# Designing a nanobody against the helices of a pentatricopeptide repeat protein

A tyrosine sits at the heart of this site on a pentatricopeptide repeat-containing protein from Pentapetalae. Around it lie a proline, several aliphatic side chains and a border of acidic residues, mostly on helices.

Target sequence: MVEHGCTIDVSIYGALITGFCQNERLEEAQGLVHHMKERGMSPSEDIYNSLLDCCCKLGVYAEAVRLVDVMVENGLLPLLESYKLLVCGLYIEGSNEKAKAVFHGVLSCGYNYDEVAWKVLIDGLLKRDLVDECSELLDIMEEKGCQPNPQTYSLLIEGLERT

Starting nanobody: QVQLQESGGGLVQAGGSLRLSCAASGRISGIRVVGWFRQAPGKEREFVAAILWNGDDTNYADSVKGRFTISRDNAKNTVYLQMNSLKPEDTAVYYCAAASRIRPGRYKAYWGQGTQVTVSS

Co-folded model of the target and the binder:
Amino acid sequence: MVEHGCTIDVSIYGALITGFCQNERLEEAQGLVHHMKERGMSPSEDIYNSLLDCCCKLGVYAEAVRLVDVMVENGLLPLLESYKLLVCGLYIEGSNEKAKAVFHGVLSCGYNYDEVAWKVLIDGLLKRDLVDECSELLDIMEEKGCQPNPQTYSLLIEGLERT
Amino acid sequence: QVQLQESGGGLVQAGGSLRLSCAASGRISGIRVVGWFRQAPGKEREFVAAILWNGDDTNYADSVKGRFTISRDNAKNTVYLQMNSLKPEDTAVYYCAAASRIRPGRYKAYWGQGTQVTVSS
Repeated sequence: MVEHGCTIDVSIYGALITGFCQNERLEEAQGLVHHMKERGMSPSEDIYNSLLDCCCKLGVYAEAVRLVDVMVENGLLPLLESYKLLVCGLYIEGSNEKAKAVFHGVLSCGYNYDEVAWKVLIDGLLKRDLVDECSELLDIMEEKGCQPNPQTYSLLIEGLERT
Repeated sequence: QVQLQESGGGLVQAGGSLRLSCAASGRISGIRVVGWFRQAPGKEREFVAAILWNGDDTNYADSVKGRFTISRDNAKNTVYLQMNSLKPEDTAVYYCAAASRIRPGRYKAYWGQGTQVTVSS
């Protein structure tokens, strides 16, 4: 209901929040999310993914983990690129158990296991020379029976060789 | 240790067929995938095909799809590459490779010595 002015709709909130996130203005984006919720509107999957990407790029990993939990609880899908940044960031800061917990969540999201291996293990961890961490996550995939395609598997194992 | 022995290479005319074999021996329980790669003179080694050691999933390079078939004989610990409709462009040294998990957290690739395939026009 409009009383004295225009009602800002979900698309306008989305554009503003995405714009702030793209400019690494996380606090301002969060303020708009708060205002959006106060007016009875729920952020879209795209809005949550914009916030998540912003948190990961700024290294605000505690908030990134919280956003992932909220998205999953609400049936929303975090982007695989964001999962990559989060897992890698958690390992780099030394939060290995949290990184493994997030990775277990990645395997439960319904992403193709080949895409997970390529994005998180190869493009993420191996490119950052995080070989031990990559082996650890590959062990998790092995234990859960989550196999990538044979070609990706071969490339992954070649990258894990330390000699 | 995993040892790989390729066989079945040779000279064949365009349009012909060859079957390559890769027999695995040693500590084969750790093998996860076996693949074929090839290297033509003056070119980088390229992927041809791969198969899971304990499954039926396969992958093929686009250049060989529909012409090459990878398969496995579990009783012989051997992986085959059936190459049909061969072209001069298929001329290369073909290498078998096995990607293995030696132990938790430790992975290694093993390579055969290669077998020459020559396709004449």

All structures and binding effects described here are computed, and none has been measured. Residues are numbered sequentially along each chain, without an antibody numbering scheme.

Initially, the nanobody's CDR1 and CDR2 cover that tyrosine, Y153, and the proline, P150, while CDR3 extends toward the target's D139 and I157.

## Trial 1: G105T

Problem: What does G105T, in the binder's CDR3, do?

Solution: Predicted binding is about the same. The glycine's backbone hydrogen-bonds to target D139. Threonine keeps that bond, adds a backbone bond to S135 and rests against S135 and E136. The added contacts bring no evident benefit, and glycine stays.

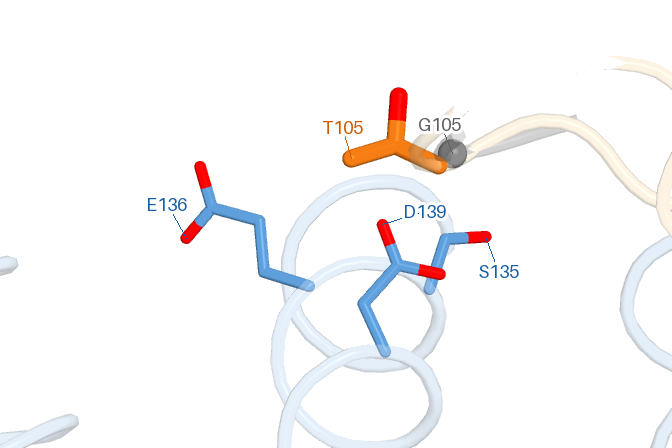
G105T beside target S135, E136 and D139, with the old side chain gray, the new one orange and target residues blue. Throughout, dashed lines are the polar contacts of just the one model drawn; the text follows the consensus of the predictions, so the two can differ.

## Trial 2: T58R/A99R

Problem: How does the binder fare with T58R in CDR2 and A99R in CDR3?

Solution: It is far less likely to bind, by the model, and neither swap is kept. T58 only grazed target P150, while A99 lay against I157. The variant cannot be placed reliably. A long, charged arginine may suit the greasy I157 surface poorly, but neither swap is tested alone.

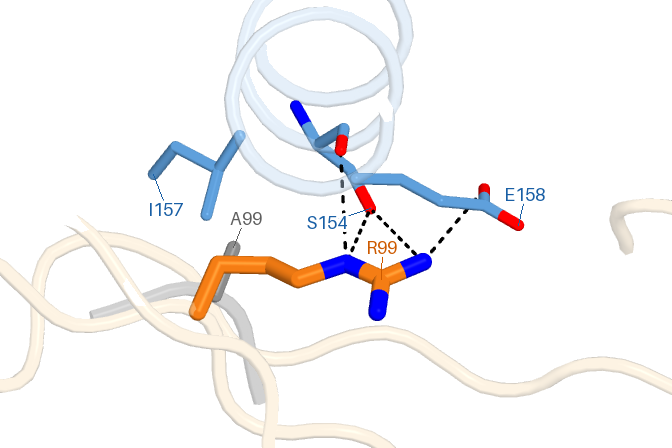
A99R with target S154, I157 and E158.

## Trial 3: R32I

Problem: What follows from R32I in CDR1?

Solution: Predicted affinity hardly moves. Arginine lies against target Y153 and E142 and forms a salt bridge with the latter, whereas isoleucine retains only Y153. The salt bridge therefore seems dispensable here, though R32 remains in place.

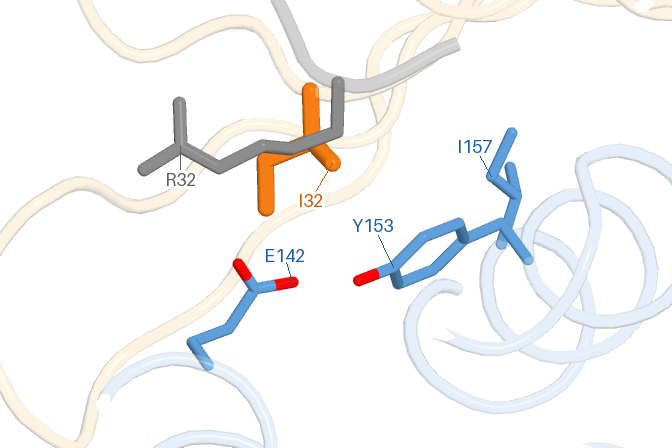
R32I with target E142, Y153 and I157.

## Trial 4: Y107A

Problem: What is the effect of Y107A in CDR3?

Solution: The modelled interaction gets much weaker, so tyrosine stays. Its ring covers target S135, L138 and L160, and it hydrogen-bonds to D139. With alanine, no dependable binding arrangement emerges. A methyl group presumably cannot replace a side chain that serves both nonpolar and polar neighbors.

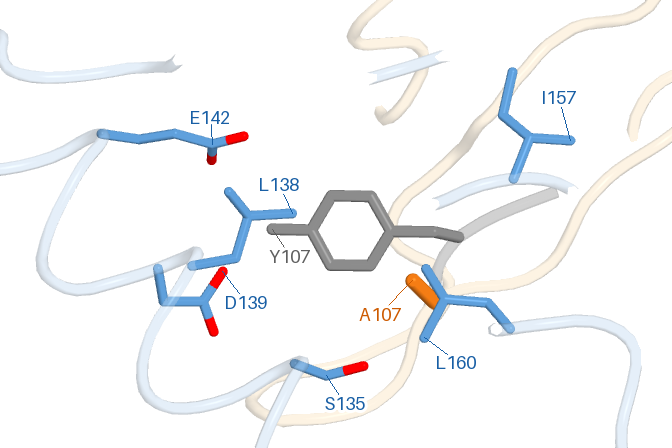
Y107A with target S135, L138, D139, E142, I157 and L160.

## Trial 5: L52S/Y107M/K108I

Problem: How do L52S in CDR2 and Y107M/K108I in CDR3 work together?

Solution: The variant underperforms in silico and is dropped. L52 covered target P150 and Y153, but serine only skims P150. M107 touches L138 and makes a backbone hydrogen bond to S135, without tyrosine's bond to D139. I108 brushes L160, where lysine had no lasting contact, and binder R32 leaves Y153. Thinner packing is a plausible cause, though no single swap can be blamed.

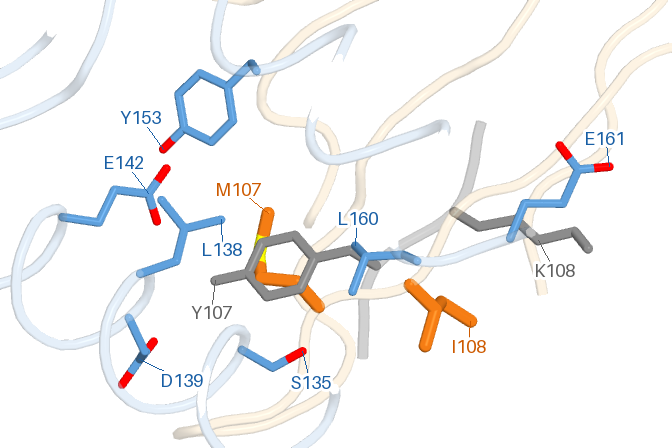
Y107M/K108I with target residues including S135, L138, D139 and L160.

## Trial 6: A99L

Problem: What happens with A99L in CDR3?

Solution: Predicted binding is stronger, and this becomes the best design so far. Alanine reached only target I157, while leucine spans I157 and Y153, probably filling nonpolar space between them. Binder A97 also meets I157, and Y107 exchanges its L160 contact for a backbone hydrogen bond to S135.

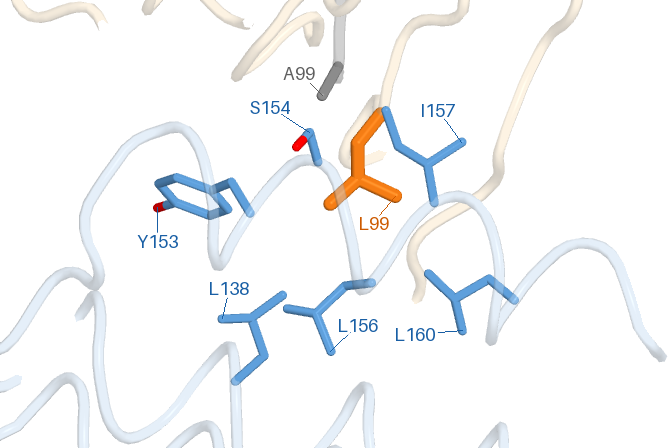
A99L with target residues including Y153, L156 and I157.

## Trial 7: A50R

Problem: What does A50R in CDR2 do to the design carrying L99?

Solution: Predicted affinity is far lower, and alanine is retained. It sits against target P150, and with arginine the model finds no convincing complex. The likely explanation is a close fit that leaves little room for a larger, charged side chain.

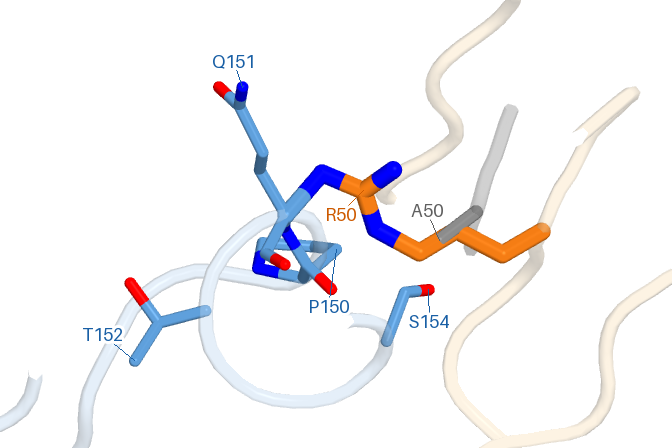
A50R with target P150, Q151, T152 and S154.

## Trial 8: A109M

Problem: How does the design respond to A109M in CDR3?

Solution: It underperforms badly in silico, and the swap is discarded. Methionine touches target I157, just as alanine did. Elsewhere, binder R101 gains a salt bridge to E143, but R32 loses Y153, F47 loses Q151, and N59 loses its hydrogen bond to the Q151 backbone. These scattered changes suggest that the added bulk shifts the whole binder.

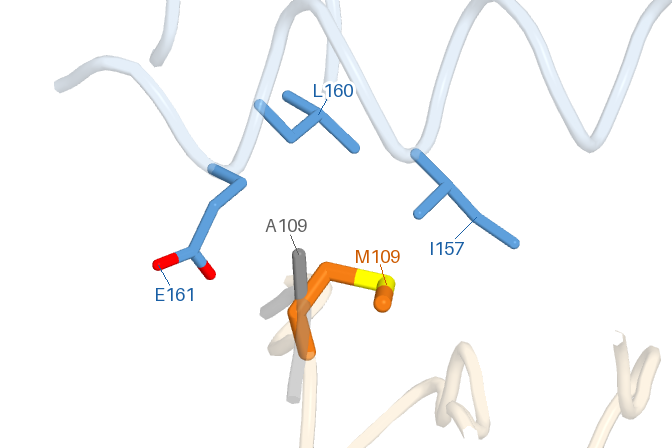
A109M with target I157, L160 and E161.

## Trial 9: I28T/L52Y

Problem: What comes of pairing I28T in CDR1 with L52Y in CDR2?

Solution: The modelled interaction gets stronger, and both swaps enter the best design so far. Position 28 has no persistent target contact before or after. Tyrosine keeps leucine's contacts with P150 and Y153, extends to Q147 and N149, and hydrogen-bonds to the P148 backbone. That reach into the target's loop may explain the gain, although its effect is not separated from that of I28T.

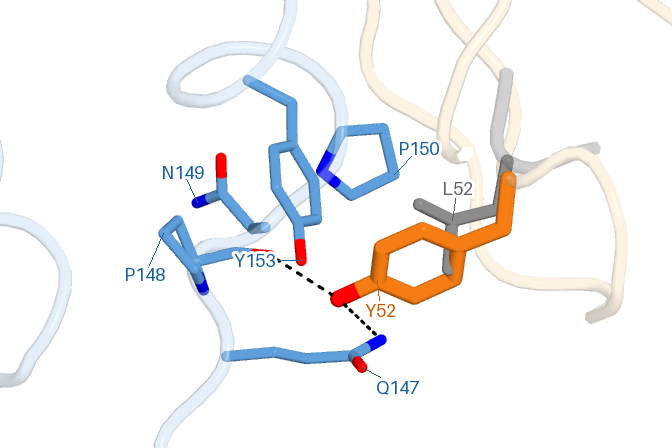
L52Y with target Q147, P148, N149, P150 and Y153.

## Trial 10: V33L

Problem: What does V33L in CDR1 do in this setting?

Solution: The binder is less likely to bind, by the model, so valine stays. Leucine adds target S154 and I157 to valine's contacts with P150 and Y153. However, binder R32 no longer nestles against E142 and Y153, and Y52 loses Q147. The longer side chain may gain ground by displacing its neighbors.

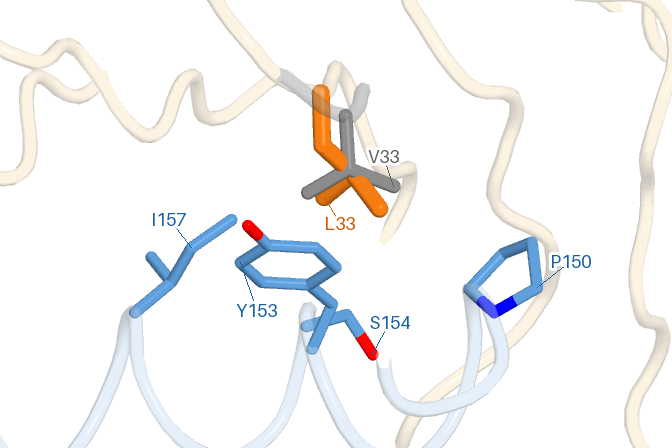
V33L with target P150, Y153, S154 and I157.

## Trial 11: A109L

Problem: What is the result of A109L in CDR3?

Solution: Predicted binding is much weaker, and the swap is not kept. Alanine fits against target I157, while the leucine variant has no trustworthy placement. Together with the methionine result, this suggests that space is limiting here, even for hydrophobic side chains.

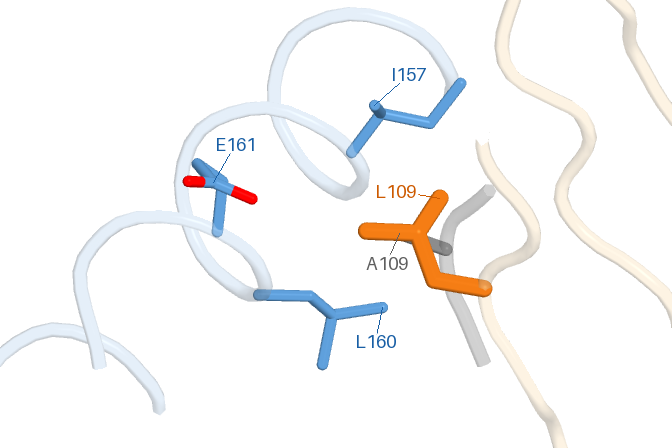
A109L with target I157, L160 and E161.

## Trial 12: R32H/A50D

Problem: How does the design fare with R32H in CDR1 and A50D in CDR2?

Solution: Predicted affinity is much lower, and both swaps are set aside. Histidine still touches target Y153, but a hydrogen bond replaces the E142 salt bridge. Aspartate keeps P150 and hydrogen-bonds to S154 and the Q151 backbone. Binder L99 gains L156, while V33 and N59 lose P150 and R45 loses its salt bridge to E158. Burying a charge beside P150 may cost more than the new bonds return, as would fit A50R, but histidine could also contribute.

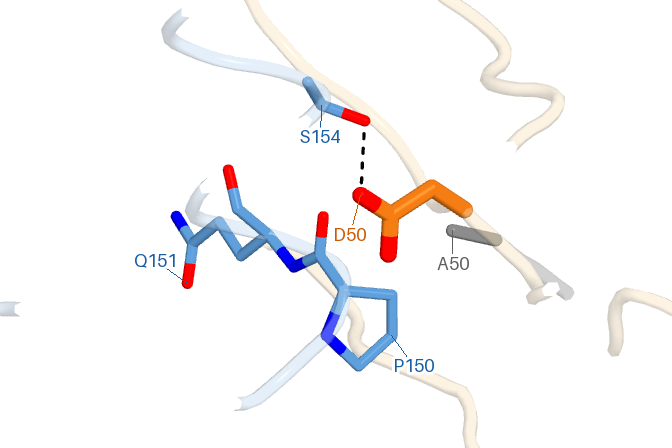
A50D with target P150, Q151 and S154.

## Trial 13: Y52L/L99A

Problem: What happens when Y52L/L99A restores the starting residues at these CDR2 and CDR3 positions?

Solution: The modelled interaction gets far weaker, so Y52 and L99 remain. Position 52 withdraws to target P150 alone, and position 99 to I157 alone, so both release Y153. Binder V33 gains I157 and N59 gains N149, but Y107 loses its hydrogen bond to D139. Uncovering Y153 probably matters, though each swap's share is unknown.

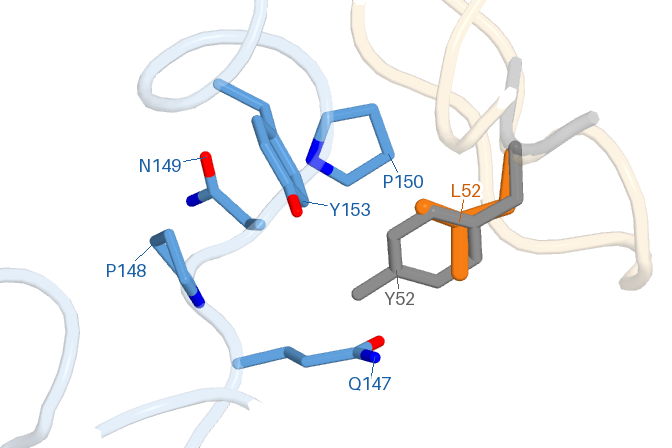
Y52L with target Q147, P148, N149, P150 and Y153.

## Trial 14: V33L/Y52L/K108E

Problem: What does the combination of V33L in CDR1, Y52L in CDR2 and K108E in CDR3 do?

Solution: It outperforms the best design so far in silico, and all three swaps carry forward. L33 and L52 both cover target P150 and Y153, giving up tyrosine's loop contacts. E108 just grazes L160, where lysine had no stable partner. Binder L99 and Y107 gain L156, and F37 moves from S154 to I157, while F47 loses Q151 and R45 loses its E158 salt bridge. Leucine at 33 may fit better beside leucine than beside tyrosine at 52, but K108E could also account for the difference.

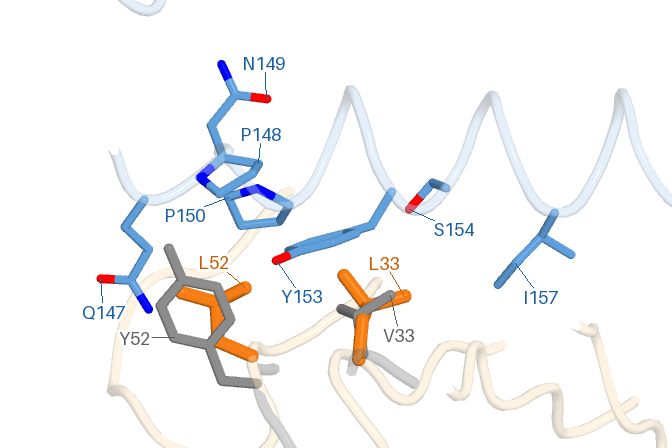
V33L/Y52L with target residues including P150, Y153, S154 and I157.

## Trial 15: R106K

Problem: What does R106K in CDR3 change?

Solution: Predicted binding is essentially unchanged, and arginine stays. It has no consistent target contact, whereas lysine forms a salt bridge with D132. Such a peripheral ion pair may earn little because water competes for both charges.

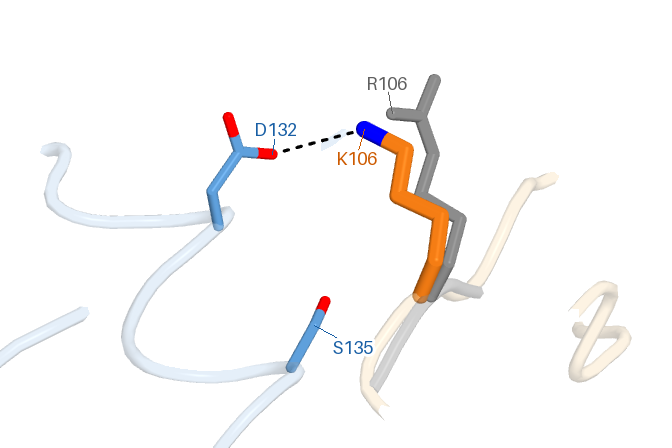
R106K with target D132 and S135.

## The resulting design

The best design overall comes from trial 14 and differs from the start by I28T/V33L/A99L/K108E. Its predicted binding is far stronger than the starting nanobody's, and its interface is modelled with confidence.

Final nanobody: QVQLQESGGGLVQAGGSLRLSCAASGRTSGIRLVGWFRQAPGKEREFVAAILWNGDDTNYADSVKGRFTISRDNAKNTVYLQMNSLKPEDTAVYYCAALSRIRPGRYEAYWGQGTQVTVSS

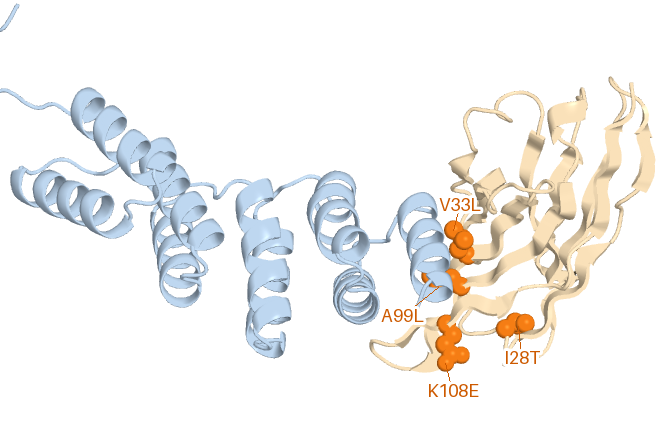
The whole final complex, with the target pale blue, the binder pale orange and side chains that differ from the start as orange spheres.

## What this target wants from a binder

The predictions favor well-fitted hydrophobic cover over target P150, Y153, L156 and I157. Binder L33 and L52 cover the first two, and L99 bridges Y153, L156 and I157, supported at I157 by A97 and framework F37 and W111. Positions 33 and 52 are best chosen together, since valine with tyrosine also does well, while leucine with tyrosine does less well.

At binder position 107, the model prefers tyrosine, which lies across target L138 and L156 and hydrogen-bonds to the acidic border, at E142 in the final design. Alanine is favored at 50 and 109.

Binder R32, R45 and R101 pair with target E142, E161 and D139, respectively, yet removing the salt bridge at 32 or adding one at 106 makes little predicted difference. The predictions argue against charge at 50, bulk at 109, shrinking 107, and extra contacts that come at the expense of packing around Y153.